Stepwise mutation of a minibinder against a surface-adhesin protein E-like domain

The target was a surface-adhesin protein E-like domain-containing protein from Pseudomonadota.

Target sequence: MCKWTCVTVLLALLAGGQALAAEWSPLKIDEHTVREVDKASIARIGPTVMFTARHTFADLNEYKVKRHEAKYLQIQYRANCDSRILAQLATAAYDEKMVLISKLQIQSPQDAPITKGSIDELMLNFVCNGGK

Starting binder sequence: MSKYTLKLDFEYDNPDAILEKSGSLDKDDLEKLLEALEEALDYVFEHVKLYLKTSPKFRGKKWKITSVKIDIVVEPGKIKIKVELDLEEIPED

Modelled complex:
């Protein structure tokens, strides 16, 4: 079982480009974090846009769980460009070597209006303007 | 006043999360399993905190957790945890 799942993942990685080459665009950089959106992940159907964002931590100790420190969070979002709402759908935590630590799937995503001046507004404007 | 129920699915990959494969669990196997469960639950609570801090719906607000339901399934090398949280928003002032 795990063997087949591992083989499938390895074959996708060994295909060397089956996965989209991520195009991380930084939207906000401060002393403690970098907030980015993957332009290659942006997928729009009508007013709805799906995309992946990444939160990179400068301080590895902030999100330490025993022997594992999360360096990266990759967050899947759903945005509505007309109503300007945003929901988090899933999160994957990775260590410094990009080894998956854990995955969170939100079974009950909660849409919320973006807050002016927030990173949510930056992300929504970026993805709703085609990644620009 | 505002009440929400969150349903969250976690997967924690841990090569030490070993279930017996060929018979009975001995004491050492049980101890390893309990350590893996503790580690997995630590990840779950850290992720819940991160979700509440980063989610557009919940961040920037104070929340009271009024109930927690946790279902745990242990597989070879993996622990799956389903969490159901009931939340109430605490007014800021």

All structures and outcomes below are computational predictions, not laboratory measurements.

Round 1. Y12F, in the first strand of the starting binder, was predicted to be neutral. The tyrosine had only grazed target H68 and I101, and the phenylalanine rested against target S102. The mutation removed a hydroxyl but retained the aromatic ring, suggesting that the hydroxyl contributed little in this setting. The starting design remained the current lead.

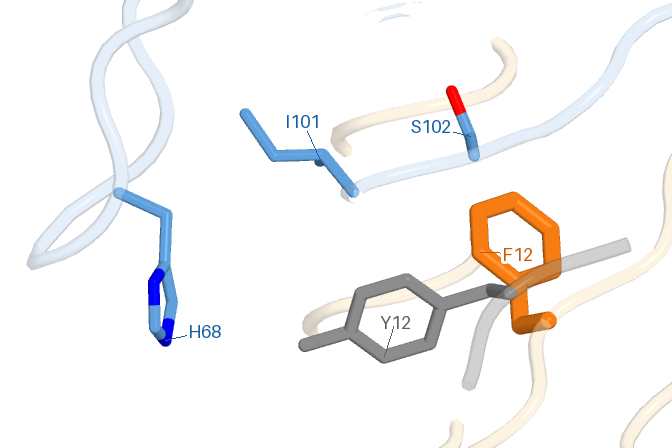
Binder Y12F near target H68, I101 and S102, with the old side chain in gray, the new one in orange and target residues in blue. Only one of the repeated predictions is pictured each time, with dashes for its possible hydrogen bonds; the discussion ignores those that don't recur across predictions.

Round 2. With Y12L+D42W+P56V, the modelled interface deteriorated sharply. In the current lead, binder Y12 lay at the fringe of the interface, D42 in the first helix formed a salt bridge with target K66, and the loop residue P56 sat against target Y77, L86 and D120. The mutant could not be placed reliably on the target, so its contacts were unknown. Losing a charge pair or the backbone restraint of proline could have been costly, but no single mutation could be blamed. None was kept.

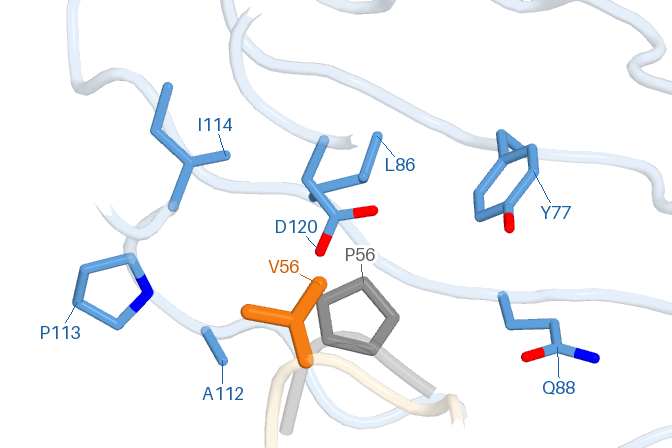
Binder P56V with surrounding target residues, including Y77, L86 and D120.

Round 3. E11L+E46D+P56R underperformed the current lead in silico by a wide margin and was discarded. Binder E11 had engaged target K103 through both a backbone hydrogen bond and a salt bridge, while binder E46 had leaned on target V65 from the helix. Leucine cannot form that salt bridge, aspartate has less reach than glutamate, and arginine put a long, charged chain in place of the compact P56. With no dependable model of the bound mutant, these possible causes could not be separated.

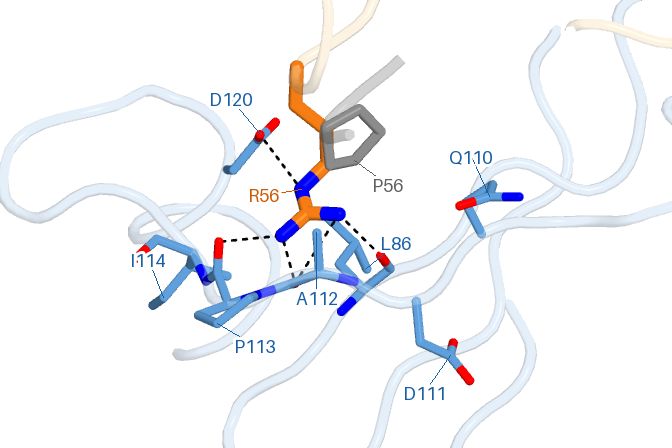
Binder P56R shown with target L86, D120 and the stretch from Q110 to I114.

Round 4. D42S+K53M+K57Q was predicted to be deleterious. Serine removed the charge with which binder D42 had paired with target K66, and glutamine replaced a loop lysine that had lain against target Q110 and A112. Binder K53, in the helix, had made no consistent contact with the target. The binding mode of the mutant was uncertain, the share of each mutation was unresolved, and the current lead was unchanged.

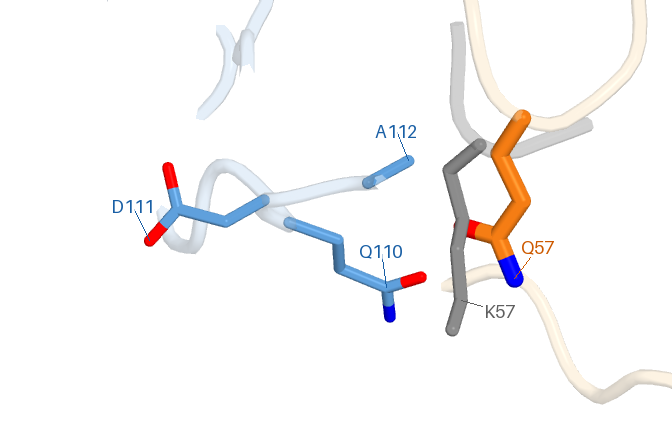
Binder K57Q beside target Q110, D111 and A112.

Round 5. K57L alone made the modelled interaction weaker and was not retained. Whereas the lysine had contacted target Q110 and A112, the leucine variant settled into no well-defined position on the target. A branched hydrophobic side chain may be a poor substitute beside this largely polar target loop, where lysine can offer a flexible stem for packing while keeping its charged end in water.

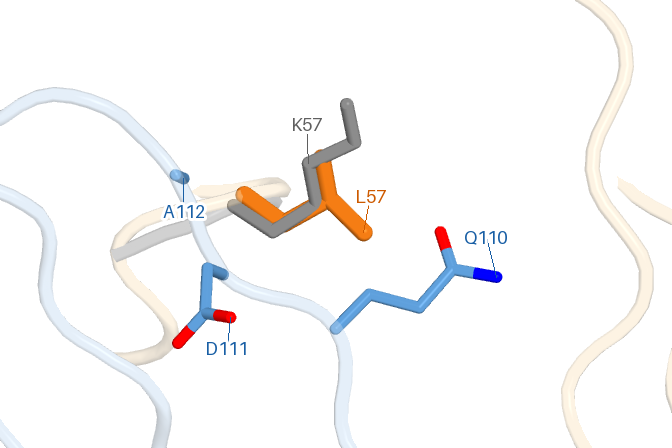
Binder K57L beside target Q110, D111 and A112.

Round 6. D9Y left the modelled interface about as favorable as before. The backbone hydrogen bond from this binder strand position to target Q105 persisted, and the tyrosine lay across target Q105 and Q107 but lacked the aspartate's hydrogen bond to Q107. Binder K7 traded packing against target Q107 for a backbone hydrogen bond with target S108, and binder D42 lost its salt bridge to target K66. Strand pairing relies on main-chain atoms, which may explain why so different a side chain was tolerated. The mutation was not adopted.

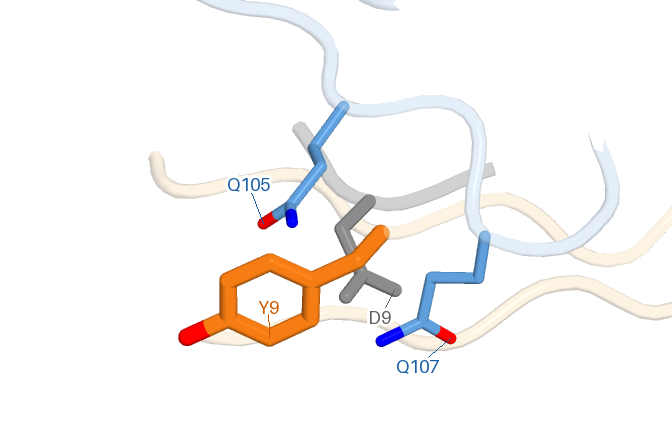
Binder D9Y with target Q105 and Q107.

Round 7. F10L was predicted to be strongly beneficial. Both side chains packed against target L104, so the visible differences lay elsewhere. Binder Y12 gained contact with target S102, and binder E39 with target K66. Meanwhile, binder K7 and Y43 lost their packing against target Q107 and H68, respectively, and binder E38 lost its salt bridge to target K66. The smaller leucine may have let the strand and helix sit more comfortably on the target, although these exchanges did not account for the size of the gain. The F10L variant became the current lead.

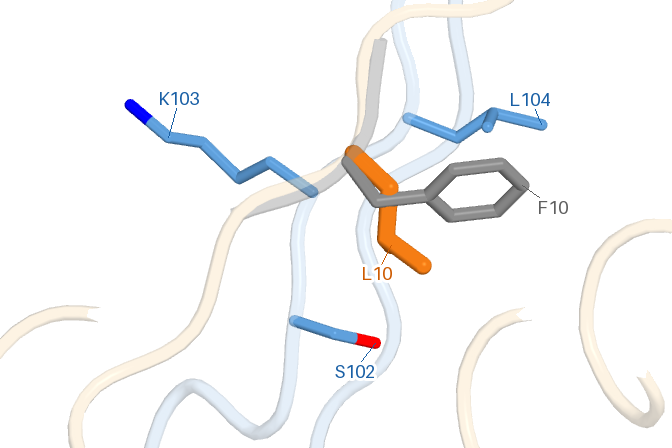
Binder F10L alongside target S102, K103 and L104.

Round 8. R59K made the modelled interaction much weaker than that of the current lead. Lysine preserved the salt bridge from this binder loop position to target D120, and it no longer showed the arginine's close approach to the like-charged target R35. However, binder P56 lost contact with target Y77 and D120, and binder Y12 with target S102. A restored salt bridge from binder E38 to target K66 and new packing of binder H47 against target T91 did not compensate. Arginine's broader charged group may have helped to seat the loop in this particular design, and R59 was kept.

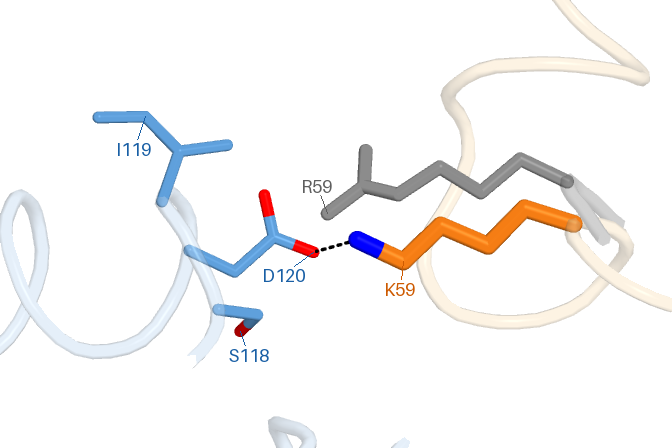
Binder R59K near target S118, I119 and D120.

Round 9. E38R underperformed in silico and was dropped. Neither the glutamate in the current lead nor the arginine made a persistent target contact from this helix position, so the contacts did not explain the result. One possibility is that reversing the charge was unfavorable near the positively charged target K66.

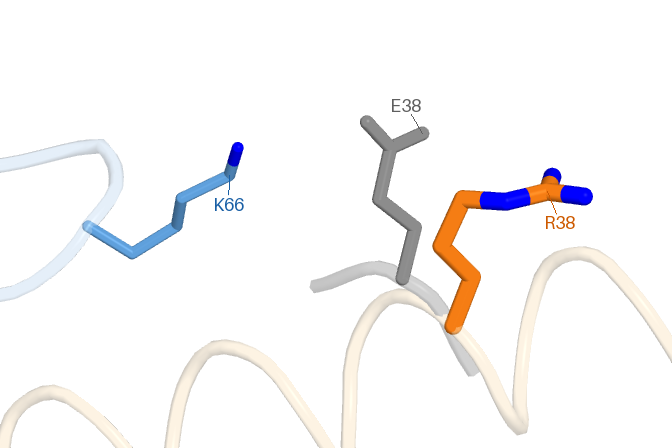
Binder E38R and target K66.

Round 10. L10F+K57A+R59K, which included a return to the starting residue at position 10, caused the modelled interface to deteriorate. Binder F10 touched target S102 and L104, binder A57 reached target Q110 but no longer A112, and binder K59 kept the salt bridge to target D120. Among other shifts, binder H47 gained a hydrogen bond to target T91, while binder P56 and Y12 parted from target D120 and S102, respectively. The result agreed with earlier single mutations at these positions, without showing which mattered most. The set was rejected.

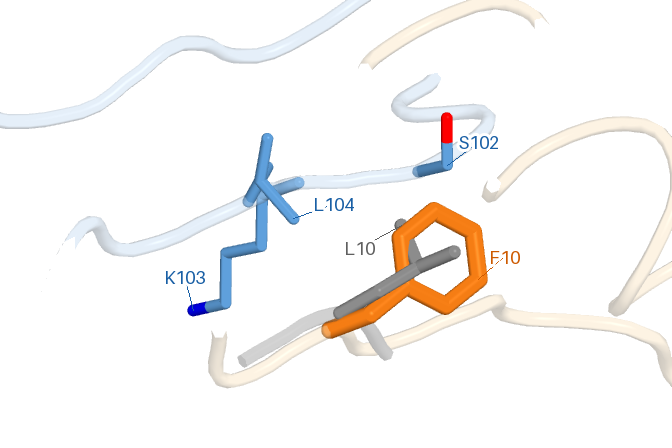
Binder L10F alongside target S102, K103 and L104.

Round 11. L50M was predicted to be neutral and was not carried forward. From the binder helix, methionine contacted target L73 just as leucine had, while binder L8 lost its contact with target L104. Hydrophobic side chains of similar size appeared to serve about equally well against this nonpolar part of the target sheet.

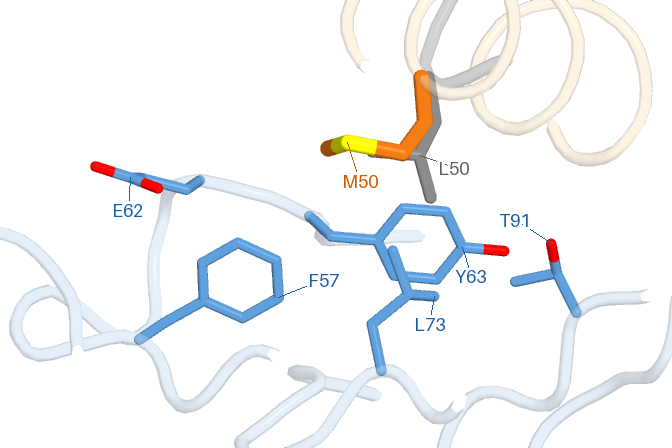
Binder L50M among target F57, E62, Y63, L73 and T91.

Round 12. With D13N+Y43F+L50F, the modelled interface improved. Binder D13 had scarcely reached target I101, whereas N13 formed a backbone hydrogen bond with it, extending the strand pairing. Binder F43 retained the tyrosine's contacts with target V65 and S102 and added Y63, H68 and I101. Binder F50 spread beyond target L73 to H55, I75 and T91. Nearby, binder Y12 gained a hydrogen bond to target H68, although binder E11 lost its salt bridge to target K103. The phenylalanines plausibly covered this partly hydrophobic surface more fully, but no mutation was tested alone. All three joined F10L in the current lead.

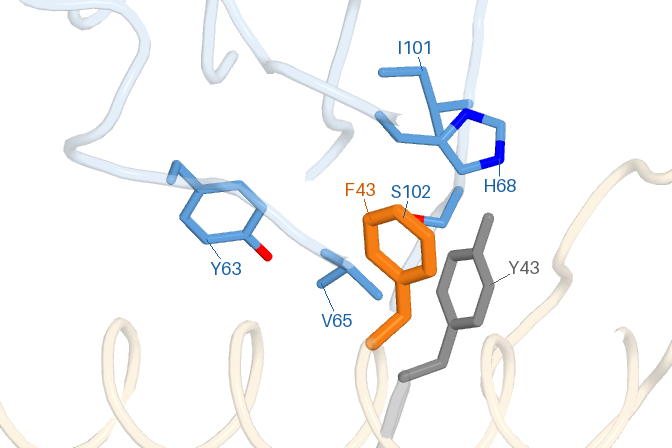
Binder Y43F among target Y63, V65, H68, I101 and S102.

Round 13. L8A outperformed the current lead in silico. Despite its smaller size, alanine maintained the contacts of this strand position with target L104 and I106. Further along the strand, binder Y4 gained hydrogen bonds to target Q110 and the backbone of S108, and also packed against Q110. Removing bulk may have allowed this end of the binder to approach the target loop more closely. L8A was incorporated into the current lead.

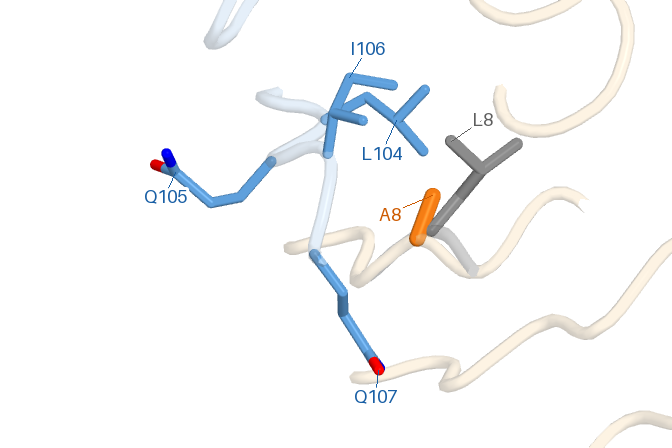
Binder L8A opposite target L104, Q105, I106 and Q107.

Round 14. Y12F+V44L+R59K performed on a par with the current lead in silico and was not adopted. Binder F12 lost the hydrogen bond to target H68 but still lay against H68, I101 and S102. Binder L44 brushed target L104, where valine had made no lasting contact, and binder K59 retained the salt bridge to target D120. Binder E39 gained a hydrogen bond to target H68, and binder E46 lost contact with target V65. The large penalty of R59K in round 8 was not evident, so it either depended on the surrounding sequence or was offset by the accompanying mutations.

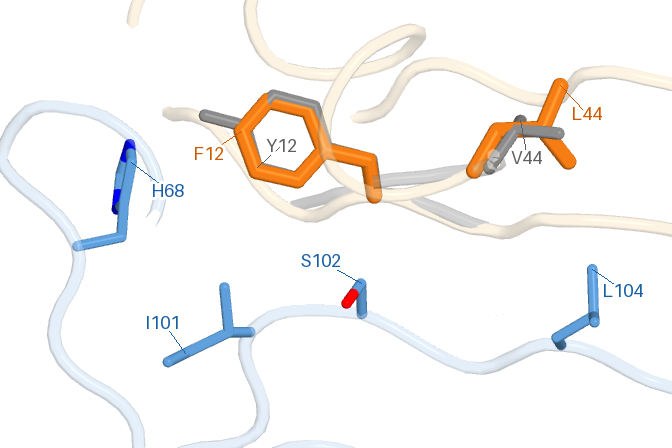
Binder Y12F and V44L with target H68, I101, S102 and L104.

Round 15. D42E left the strength of the modelled interaction essentially unchanged. In the current lead, this helix residue rested against target V65, and glutamate did the same. Lengthening the side chain while keeping its negative charge apparently offered nothing new, and D42 was retained.

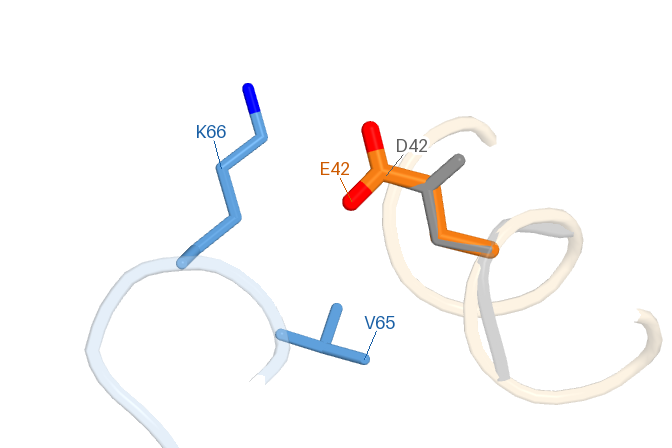
Binder D42E near target V65 and K66.

Round 16. V48E+T54S+K57E was predicted to be deleterious and was discarded. Binder position 48 remained in marginal contact with target L104, and binder S54 preserved the threonine's hydrogen bond to target Q88. Binder E57 touched target Q110 but not A112. Binder F58 and E46 lost contact with target Q110 and V65, respectively, while binder F50 gained contact with target Q88. A negative charge near target D111, or another beside the nonpolar target L104, may have been unfavorable, but the individual effects were not isolated.

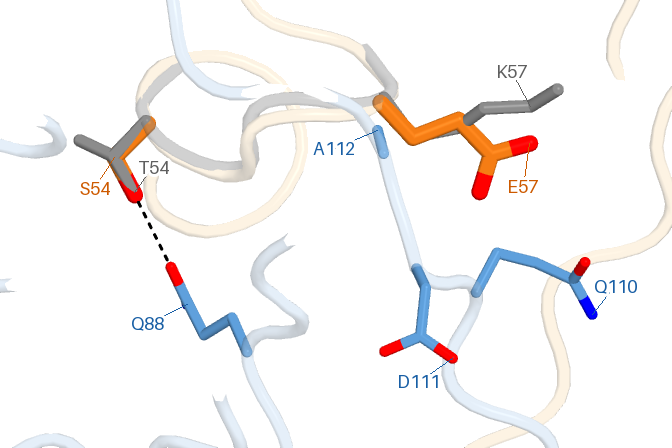
Binder K57E and T54S with target Q88, Q110, D111 and A112.

The best design overall was the lead from round 13, carrying L8A+F10L+D13N+Y43F+L50F. It far outperformed the starting binder in silico, and its interface was predicted with confidence.

Final binder sequence: MSKYTLKADLEYNNPDAILEKSGSLDKDDLEKLLEALEEALDFVFEHVKFYLKTSPKFRGKKWKITSVKIDIVVEPGKIKIKVELDLEEIPED

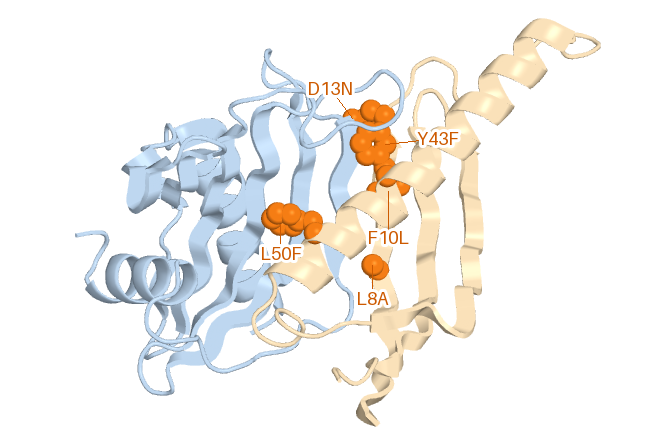
The final complex, with the target in pale blue, the binder in pale orange and side chains that differ from the start as orange spheres.

For this target, the predictions favored a binder strand whose positions 7, 9, 11 and 13 paired through the backbone with target Q107, Q105, K103 and I101. Modest nonpolar side chains suited the surface around target L104 and I106: alanine was preferred to leucine at binder position 8, and leucine to phenylalanine at position 10. Binder position 9 tolerated aspartate or tyrosine, and position 12 tyrosine or phenylalanine.

On the binder helix, the favored design placed F43 against target Y63, V65 and I101, and F50 against target L73 and I75, although these rings were assessed only together and with N13. Polar binder residues complemented them, with H47 hydrogen bonding to target T91 and S102, T54 to target Q88, and the acidic E35, E38 and E39 pairing with target K66 or R67.

In the following binder loop, the predictions favored keeping P56 against target L86 and A112, K57 along target Q110 and A112, and R59 paired with target D120. Every variant that replaced P56 or K57 fared worse, though only K57L was tested alone. The changes to avoid, on these predictions, were added bulk at binder positions 8 and 10, a positive charge at position 38, and substitutions at those loop positions, where even arginine to lysine could be costly.